Mutating a nanobody against a DUF6894 protein

The target is a DUF6894 domain-containing protein from Belnapia. Its site spans a helical face and the neighbouring strands and loops. Every structure and outcome here is a computer prediction, not a measurement.

The target sequence is: MPRFYFHLRDDAGLVRDPEGSELPDLDAARAEALADARSLVAEWLRMGQVVDGRRFEIADEAGQVLAVIPLRDVLKLPEE

The starting nanobody is: QVQLVESGGGLVQAGGSLRLSCAASGFTRFPLSTAWYRQAPGKEREWVAAIAGHDDDTRYADSVKGRFTISRDNAKNTVYLQMNSLKPEDTAVYYCNVKVLRPGGRIGHYWGQGTQVTVSA

Predicted complex (target, then binder):
């Protein structure tokens, strides 16, 4: 089962995922990154912090970035 | 530190049910996904199911869809895996895995010690 690494990038640097997760495919990895991003955004909003510019980079074992999930993409704003 | 204790494994006949528990203790400031994995003797560890840290978004491996349900009780910091219609091929050691974002650090991965599930024909 392939292994994916969920690194969190911002302008200051990279929060590494040194172990990674074994998942069936990239679609499963994208789904997990979106779920992780929603969890982080929820916690940061509770703390009054800004969700700006940060993103998950999904990488393979060679370090190749396969997908990028911006944390702001998980925001769902009410209709006005 | 996060510590995980799995329980609920055992011996059951095919067609039966079991519910596994993964109880977390310790501080988890930035909770992420919790997942169940399983490993049968001589086989690679396989992902079974996952639940998001903040809501009830759930995902399942094709081999268990419709039979297994993952859920969470936030008051008890416990994740469950309800396993119905069990088959001999579900025989494995089941592990829970929790991801967290540590303050000022890395994505952390925590594993329980595993609980044995044995399904007899």
């Amino acid at each position: 089962m392939p292994r994916f690494y969920f690194h969190l990038r911002d302008d200051a640097g990279l929060v590494r995922d040194p172990e990674g997760s074994e998942l069936p495919d990239l679609d499963a990895a994208r789904a997990e990154a979106l779920a992780d991003a929603r969890s982080l955004v929820a916690e940061w909003l509770r703390m009054g912090q800004v969700v700006d510019g940060r993103r998950f980079e999904i990488a393979d074992e060679a370090g190749q970035v396969l997908a990028v999930i911006p944390l702001r993409d998980v925001l769902k704003l009410p209709e006005e | 530190q996060v510590q995980l204790v799995e329980s609920g494994g055992g011996l059951v006949q095919a067609g039966g049910s079991l519910r596994l528990s993964c109880a977390a203790s310790g501080f988890t400031r930035f909770p992420l996904s919790t997942a169940w994995y399983r490993q049968a003797p001589g086989k690679e560890r396989e992902w079974v199911a996952a639940i998001a840290g903040h809501d009830d978004d759930t995902r399942y491996a094709d081999s268990v869809k419709g039979r297994f349900t993952i859920s969470r009780d936030n008051a008890k910091n416990t994740v469950y895996l309800q396993m119905n219609s069990l088959k001999p091929e579900d025989t494995a050691v089941y592990y829970c895995n929790v991801k967290v974002l540590r303050p000022g650090g890395r994505i952390g991965h925590y594993w329980g010690q595993g609980t044995q599930v044995t399904v007899s024909a």

Residues are numbered sequentially, not by an antibody scheme, and mutations are always in the binder. At the start, CDR1 and CDR2 lie along the target helix around D36, S39 and L40. CDR3 reaches from that helix to the target loop at R16 to G20, and the framework meets target E22 to P24.

What happens with F30→L, S33→H, H54→F and L101→F together? This mutant is predicted to improve binding and becomes the parent sequence, on which further mutations are made. H33 keeps a hydrogen bond to target D36 and adds packing against E32. F54 extends from target S39 to A42, and F101 from target L40 to L8, while L30 gives up target M47. Wider nonpolar coverage may explain the gain, though no single mutation can be credited.

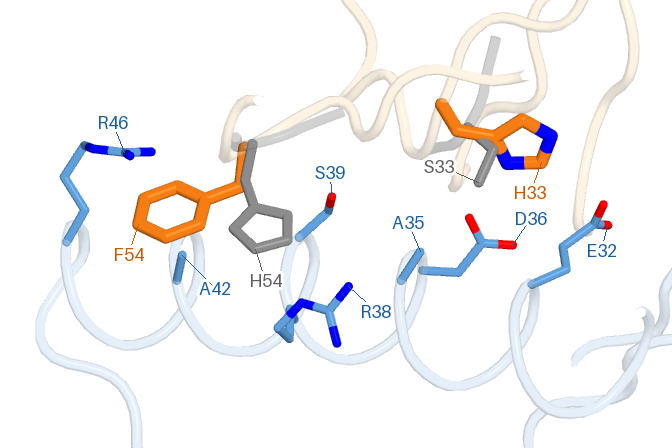
H54→F and S33→H, with old side chains gray, new ones orange, and target residues including E32, D36, S39 and A42 blue. These views use one predicted model apiece and draw its polar contacts as dashes; the text goes by what most predictions agree on, which may be fewer bonds.

How do L30→I, K99→S and H109→T fare? They are predicted to impair binding sharply, leaving no reliable model of the complex. In the parent sequence, K99 forms salt bridges with target E32 and D36, and H109 hydrogen-bonds to target D17. Short, neutral replacements probably serve these acids poorly.

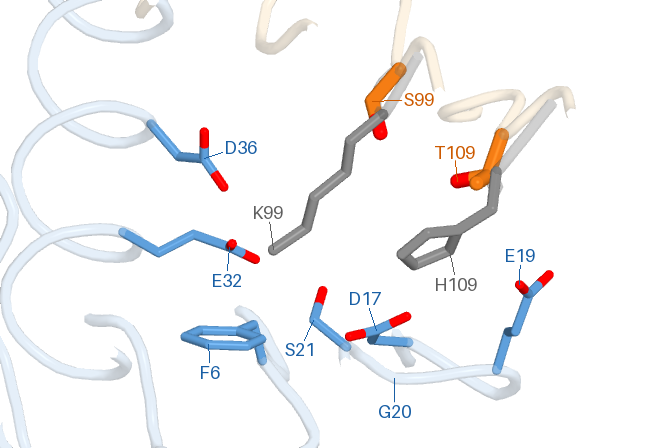
K99→S and H109→T overlaid on the parent's pose, near target D17, E32 and D36.

What about G53→A, F54→M and G105→N? Predicted binding is essentially unchanged, so the parent sequence stays. M54 lies against target S39 and A42 as phenylalanine does, though its backbone hydrogen bond to S39 is gone. Positions 53 and 105 still only graze target S39 and V15, respectively.

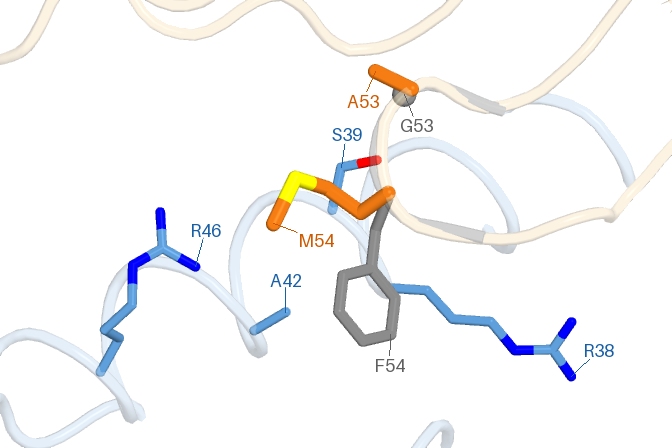
F54→M and G53→A beside target R38, S39 and A42.

What follows from L32→S, F54→Q, D55→Q and R59→V? Predicted binding is severely impaired, and the binder cannot be placed with confidence. L32 and F54 normally cover target L40 and A42, D55 pairs with target R38, and R59 rests on target A31 and E32. Removing both nonpolar surface and charge plausibly loosens the hold on this helix.

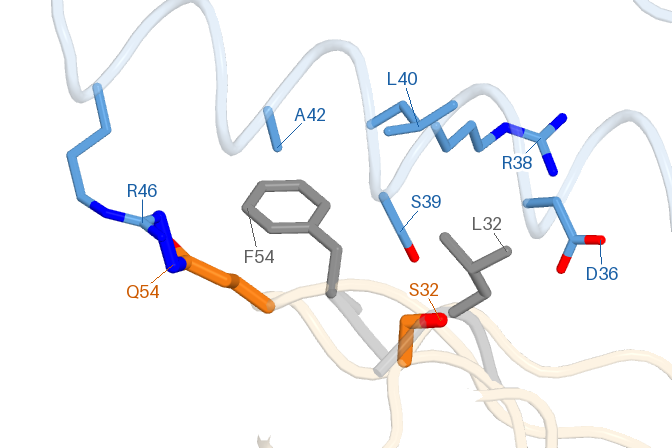
L32→S and F54→Q beside target D36, S39, L40 and A42.

How does the binder respond to L32→V, R59→I, F101→W and I107→V? A large impairment of binding is predicted, with no dependable structure. Valine shortens the side chains that meet target D36 and L40 (from position 32) and R16 and D17 (from 107), while tryptophan adds bulk near target L8. Their separate effects cannot be told apart, or from the loss of R59.

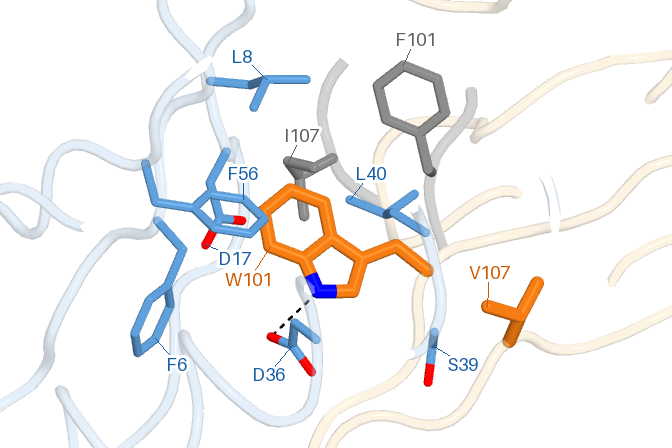
F101→W and I107→V near target L8, D17, L40 and F56.

And L32→F, D55→S, R59→H and F101→H? These are predicted to impair binding greatly, and the docking is uncertain. Serine cannot keep D55's salt bridge to target R38, and histidine is more polar than the phenylalanine against target L8 and L40. A ring at 32 may also fit the helix poorly.

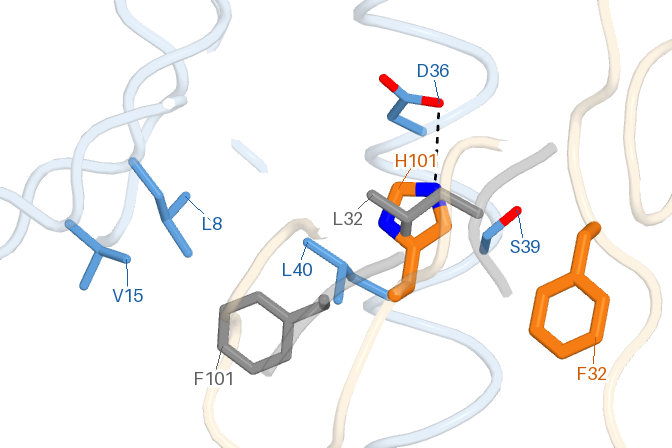
F101→H and L32→F near target L8, D36 and L40.

What do L30→N, R59→N and F101→A do? They are predicted to impair binding. N30 trades packing on target L40 and E43 for a hydrogen bond to E43, and N59 hardly reaches target A31. A101 loses target L8 and only brushes L40. Elsewhere, binder I107 loses its backbone hydrogen bond to target R16. The new polar contact apparently cannot repay these losses.

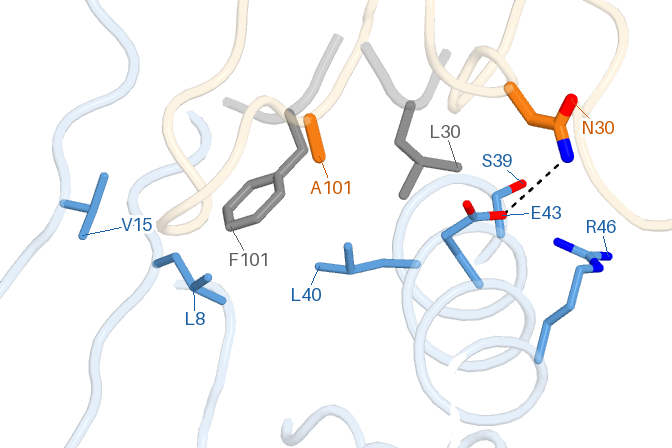
L30→N and F101→A near target L8, L40 and E43.

Where do F54→G, K99→F and I107→L lead? The mutant is predicted to impair binding heavily and has no trustworthy pose. Glycine removes the ring lying on target S39 and A42, and leucine reshapes the side chain beside target R16 and D17. Phenylalanine at 99 offers no charge to target E32 and D36, a likely cost.

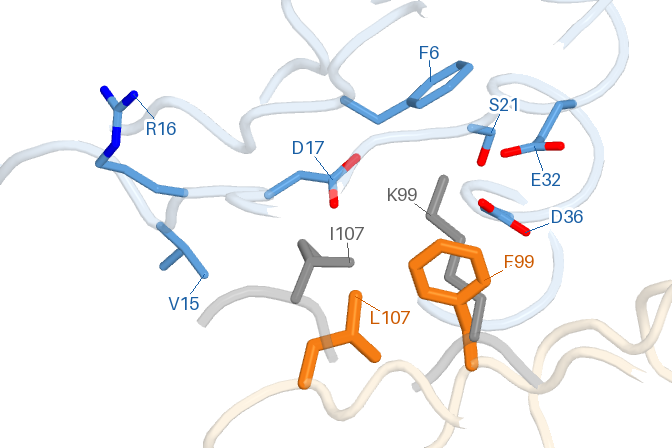
K99→F and I107→L overlaid on the parent's pose, near target R16, D17, E32 and D36.

What is the effect of L30→F, F54→N, R59→H and F101→D? Binding is predicted to be badly impaired, and no convincing complex emerges. Aspartate would put a negative charge where F101 meets target L8 and L40. Burying charge against leucines is usually costly, although the other mutations may contribute.

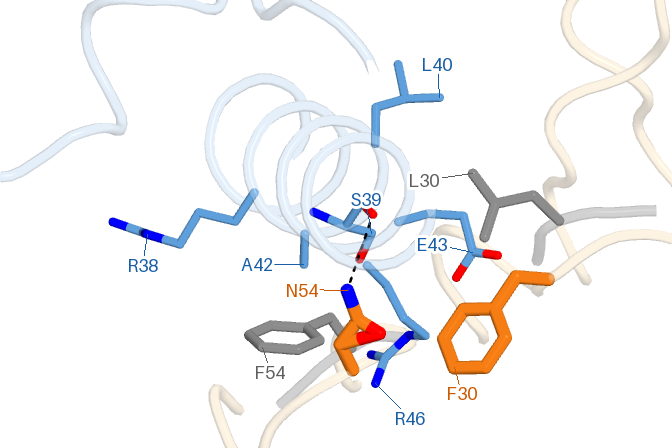
F54→N and L30→F beside target S39, L40, A42 and E43.

How about G53→A, D55→Y, K99→I and I107→V? The prediction is a steep impairment of binding, without a settled pose. D55's pairing with target R38 and K99's with target E32 and D36 both need charges that this mutant lacks, which suggests that matching the helix's charges matters.

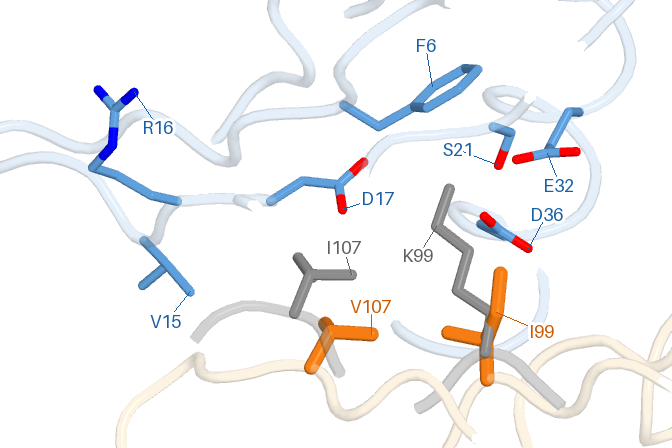
K99→I and I107→V overlaid on the parent's pose, near target D17, E32 and D36.

What comes of R29→G, A52→G and G105→R? The trio is predicted to improve binding and enters the parent sequence. Where G105 only skims target V15, arginine packs against it and forms a salt bridge with target D10. Neither new glycine makes steady target contact. R105 therefore offers the most visible explanation, though the glycines could affect loop shape.

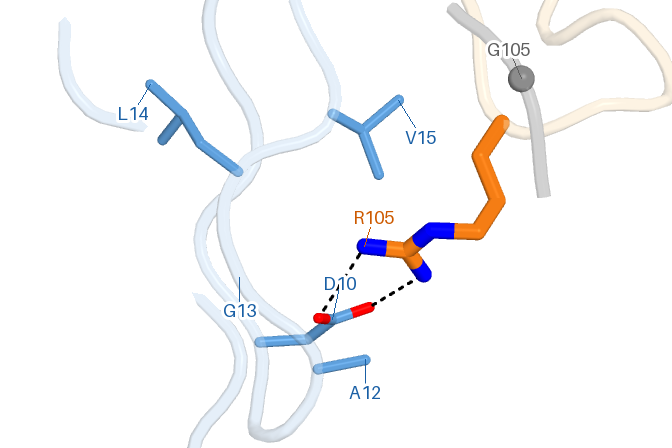
G105→R beside target D10 and V15.

How does this parent sequence take F54→N, D55→L, R59→G and H109→Y? Predicted binding is impaired. N54 hydrogen-bonds to target S39 but leaves R38 and A42, L55 touches target R38 without a salt bridge, and G59 loses target A31 and E32. Y109 keeps the hydrogen bond to target D17 and adds packing there, seemingly too little to offset the losses along the helix.

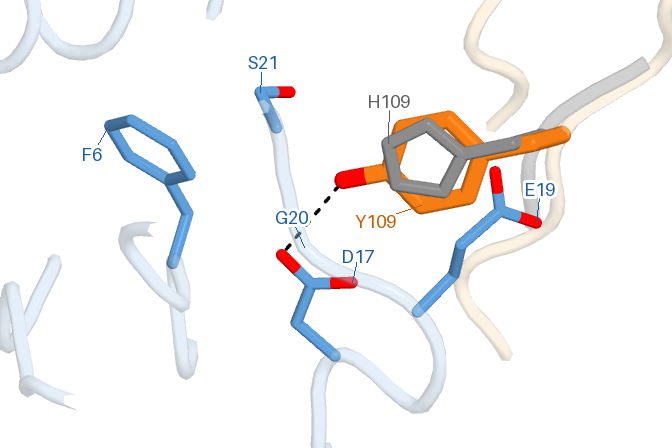
H109→Y beside target D17, E19 and G20.

What if the mutations are L32→Q, R59→I and I107→V? They are predicted to impair binding sharply. Q32 loses leucine's contacts with target D36, S39 and L40, and nearby binder L30 comes away from target L40 and E43. I59 only grazes target A28 and A31. V107 preserves the contacts with target R16 and D17, so the trouble probably lies on the helix.

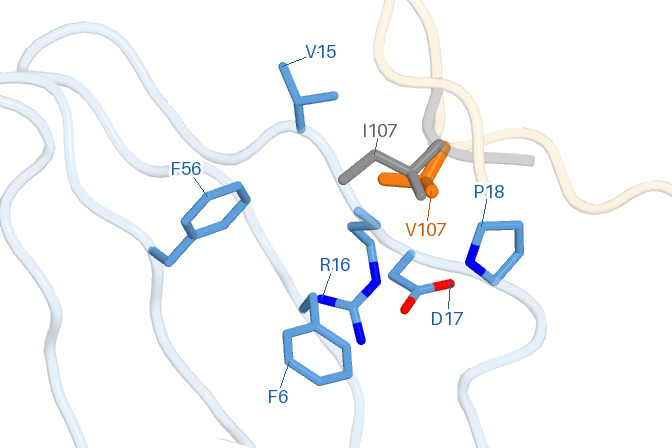
I107→V near target V15, R16 and D17.

How do L30→F, H33→Y and F54→Y compare? Here predicted binding is greatly impaired. Y33 still lies on target E32 but lacks histidine's hydrogen bond to D36. Y54 loses target R38, while F30 keeps leucine's contacts. Salt bridges from binder R45 to target E22 and binder D55 to target R38 also vanish, so the larger rings may shift the wider interface.

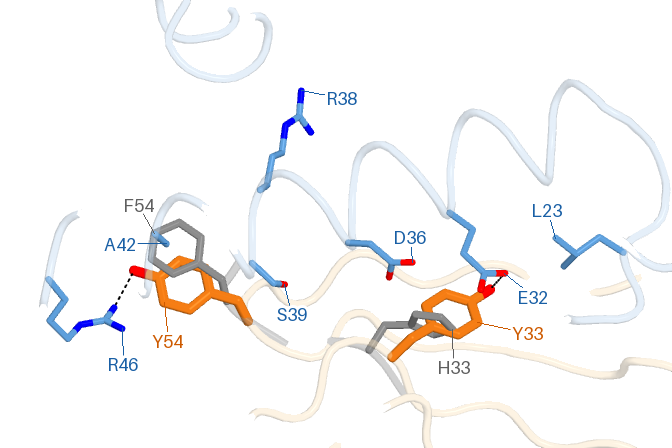
F54→Y and H33→Y beside target E32, D36, R38 and S39.

What results from P31→T, F101→W and I107→F? This mutant is predicted to improve binding and becomes the parent sequence. F107 gives up the backbone hydrogen bond to target R16 but spreads over L8, V15, R16, D17 and F56. W101 retains target L8, V15 and L40, T31 stays marginal, and binder K99 swaps target E32 for D17 while keeping D36. Fuller coverage of the nonpolar strand residues is the likely gain. F101→W also appears in an earlier, much poorer mutant, so its companions evidently matter.

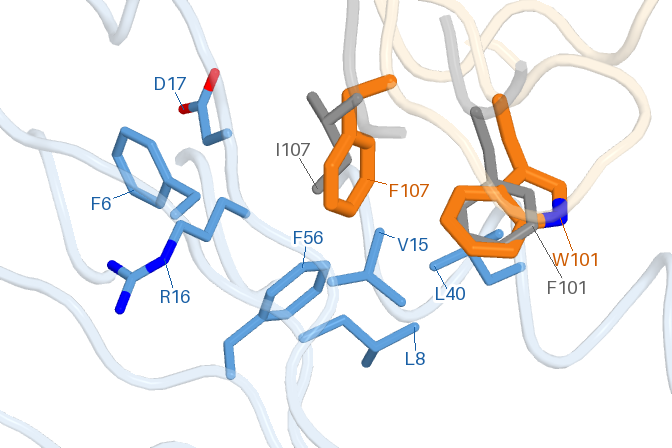
I107→F and F101→W near target L8, V15, L40 and F56.

And what of L32→V, K99→L, R105→N and F107→G? A severe impairment of binding is predicted, with no reliable placement. The mutations remove the charges that pair with target D10, D17 and D36, delete the ring over target L8 and F56, and shorten the side chain on target L40. Any of these could contribute.

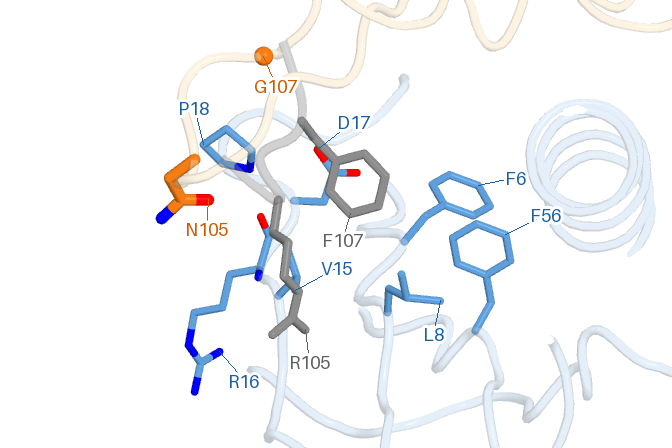
F107→G and R105→N overlaid on the parent's pose, near target L8, V15, D17 and F56.

The best design carries F30→L, S33→H, H54→F, R29→G, A52→G, G105→R, P31→T, I107→F and, by way of phenylalanine, L101→W. It is predicted to bind far better than the start, with a confidently modelled interface.

Its sequence is: QVQLVESGGGLVQAGGSLRLSCAASGFTGLTLHTAWYRQAPGKEREWVAAIGGFDDDTRYADSVKGRFTISRDNAKNTVYLQMNSLKPEDTAVYYCNVKVWRPGRRFGHYWGQGTQVTVSA

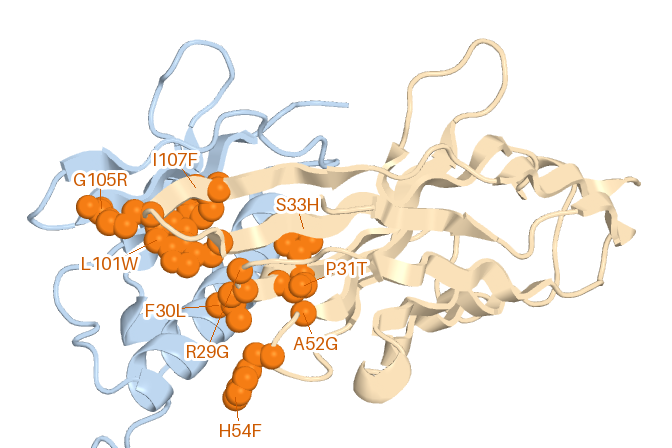
The final complex, with the target pale blue, the binder pale orange, and side chains that differ from the start as orange spheres.

What, then, does this target want? The predictions favor large aromatics at binder positions 101 and 107, covering target L8, V15, L40 and F56. Along the helix, they favor leucines at 30 and 32 against target L40, and a nonpolar side chain at 54, phenylalanine or perhaps methionine, over target S39 and A42.

Around this packing, they favor complementary polar partners: binder K99 for target D17 and D36, R105 for target D10, H33 for target E32 and D36, H109 for target D17, and D55 and D57 for target R38. The framework's Y37, R45, W47 and W111 also make contact but go untested.

The predictions disfavor replacing binder L32, D55, R59 or K99, putting a small or acidic residue at 101, and enlarging H33 to tyrosine. Because every mutation comes with others, these are patterns across mutants rather than isolated effects.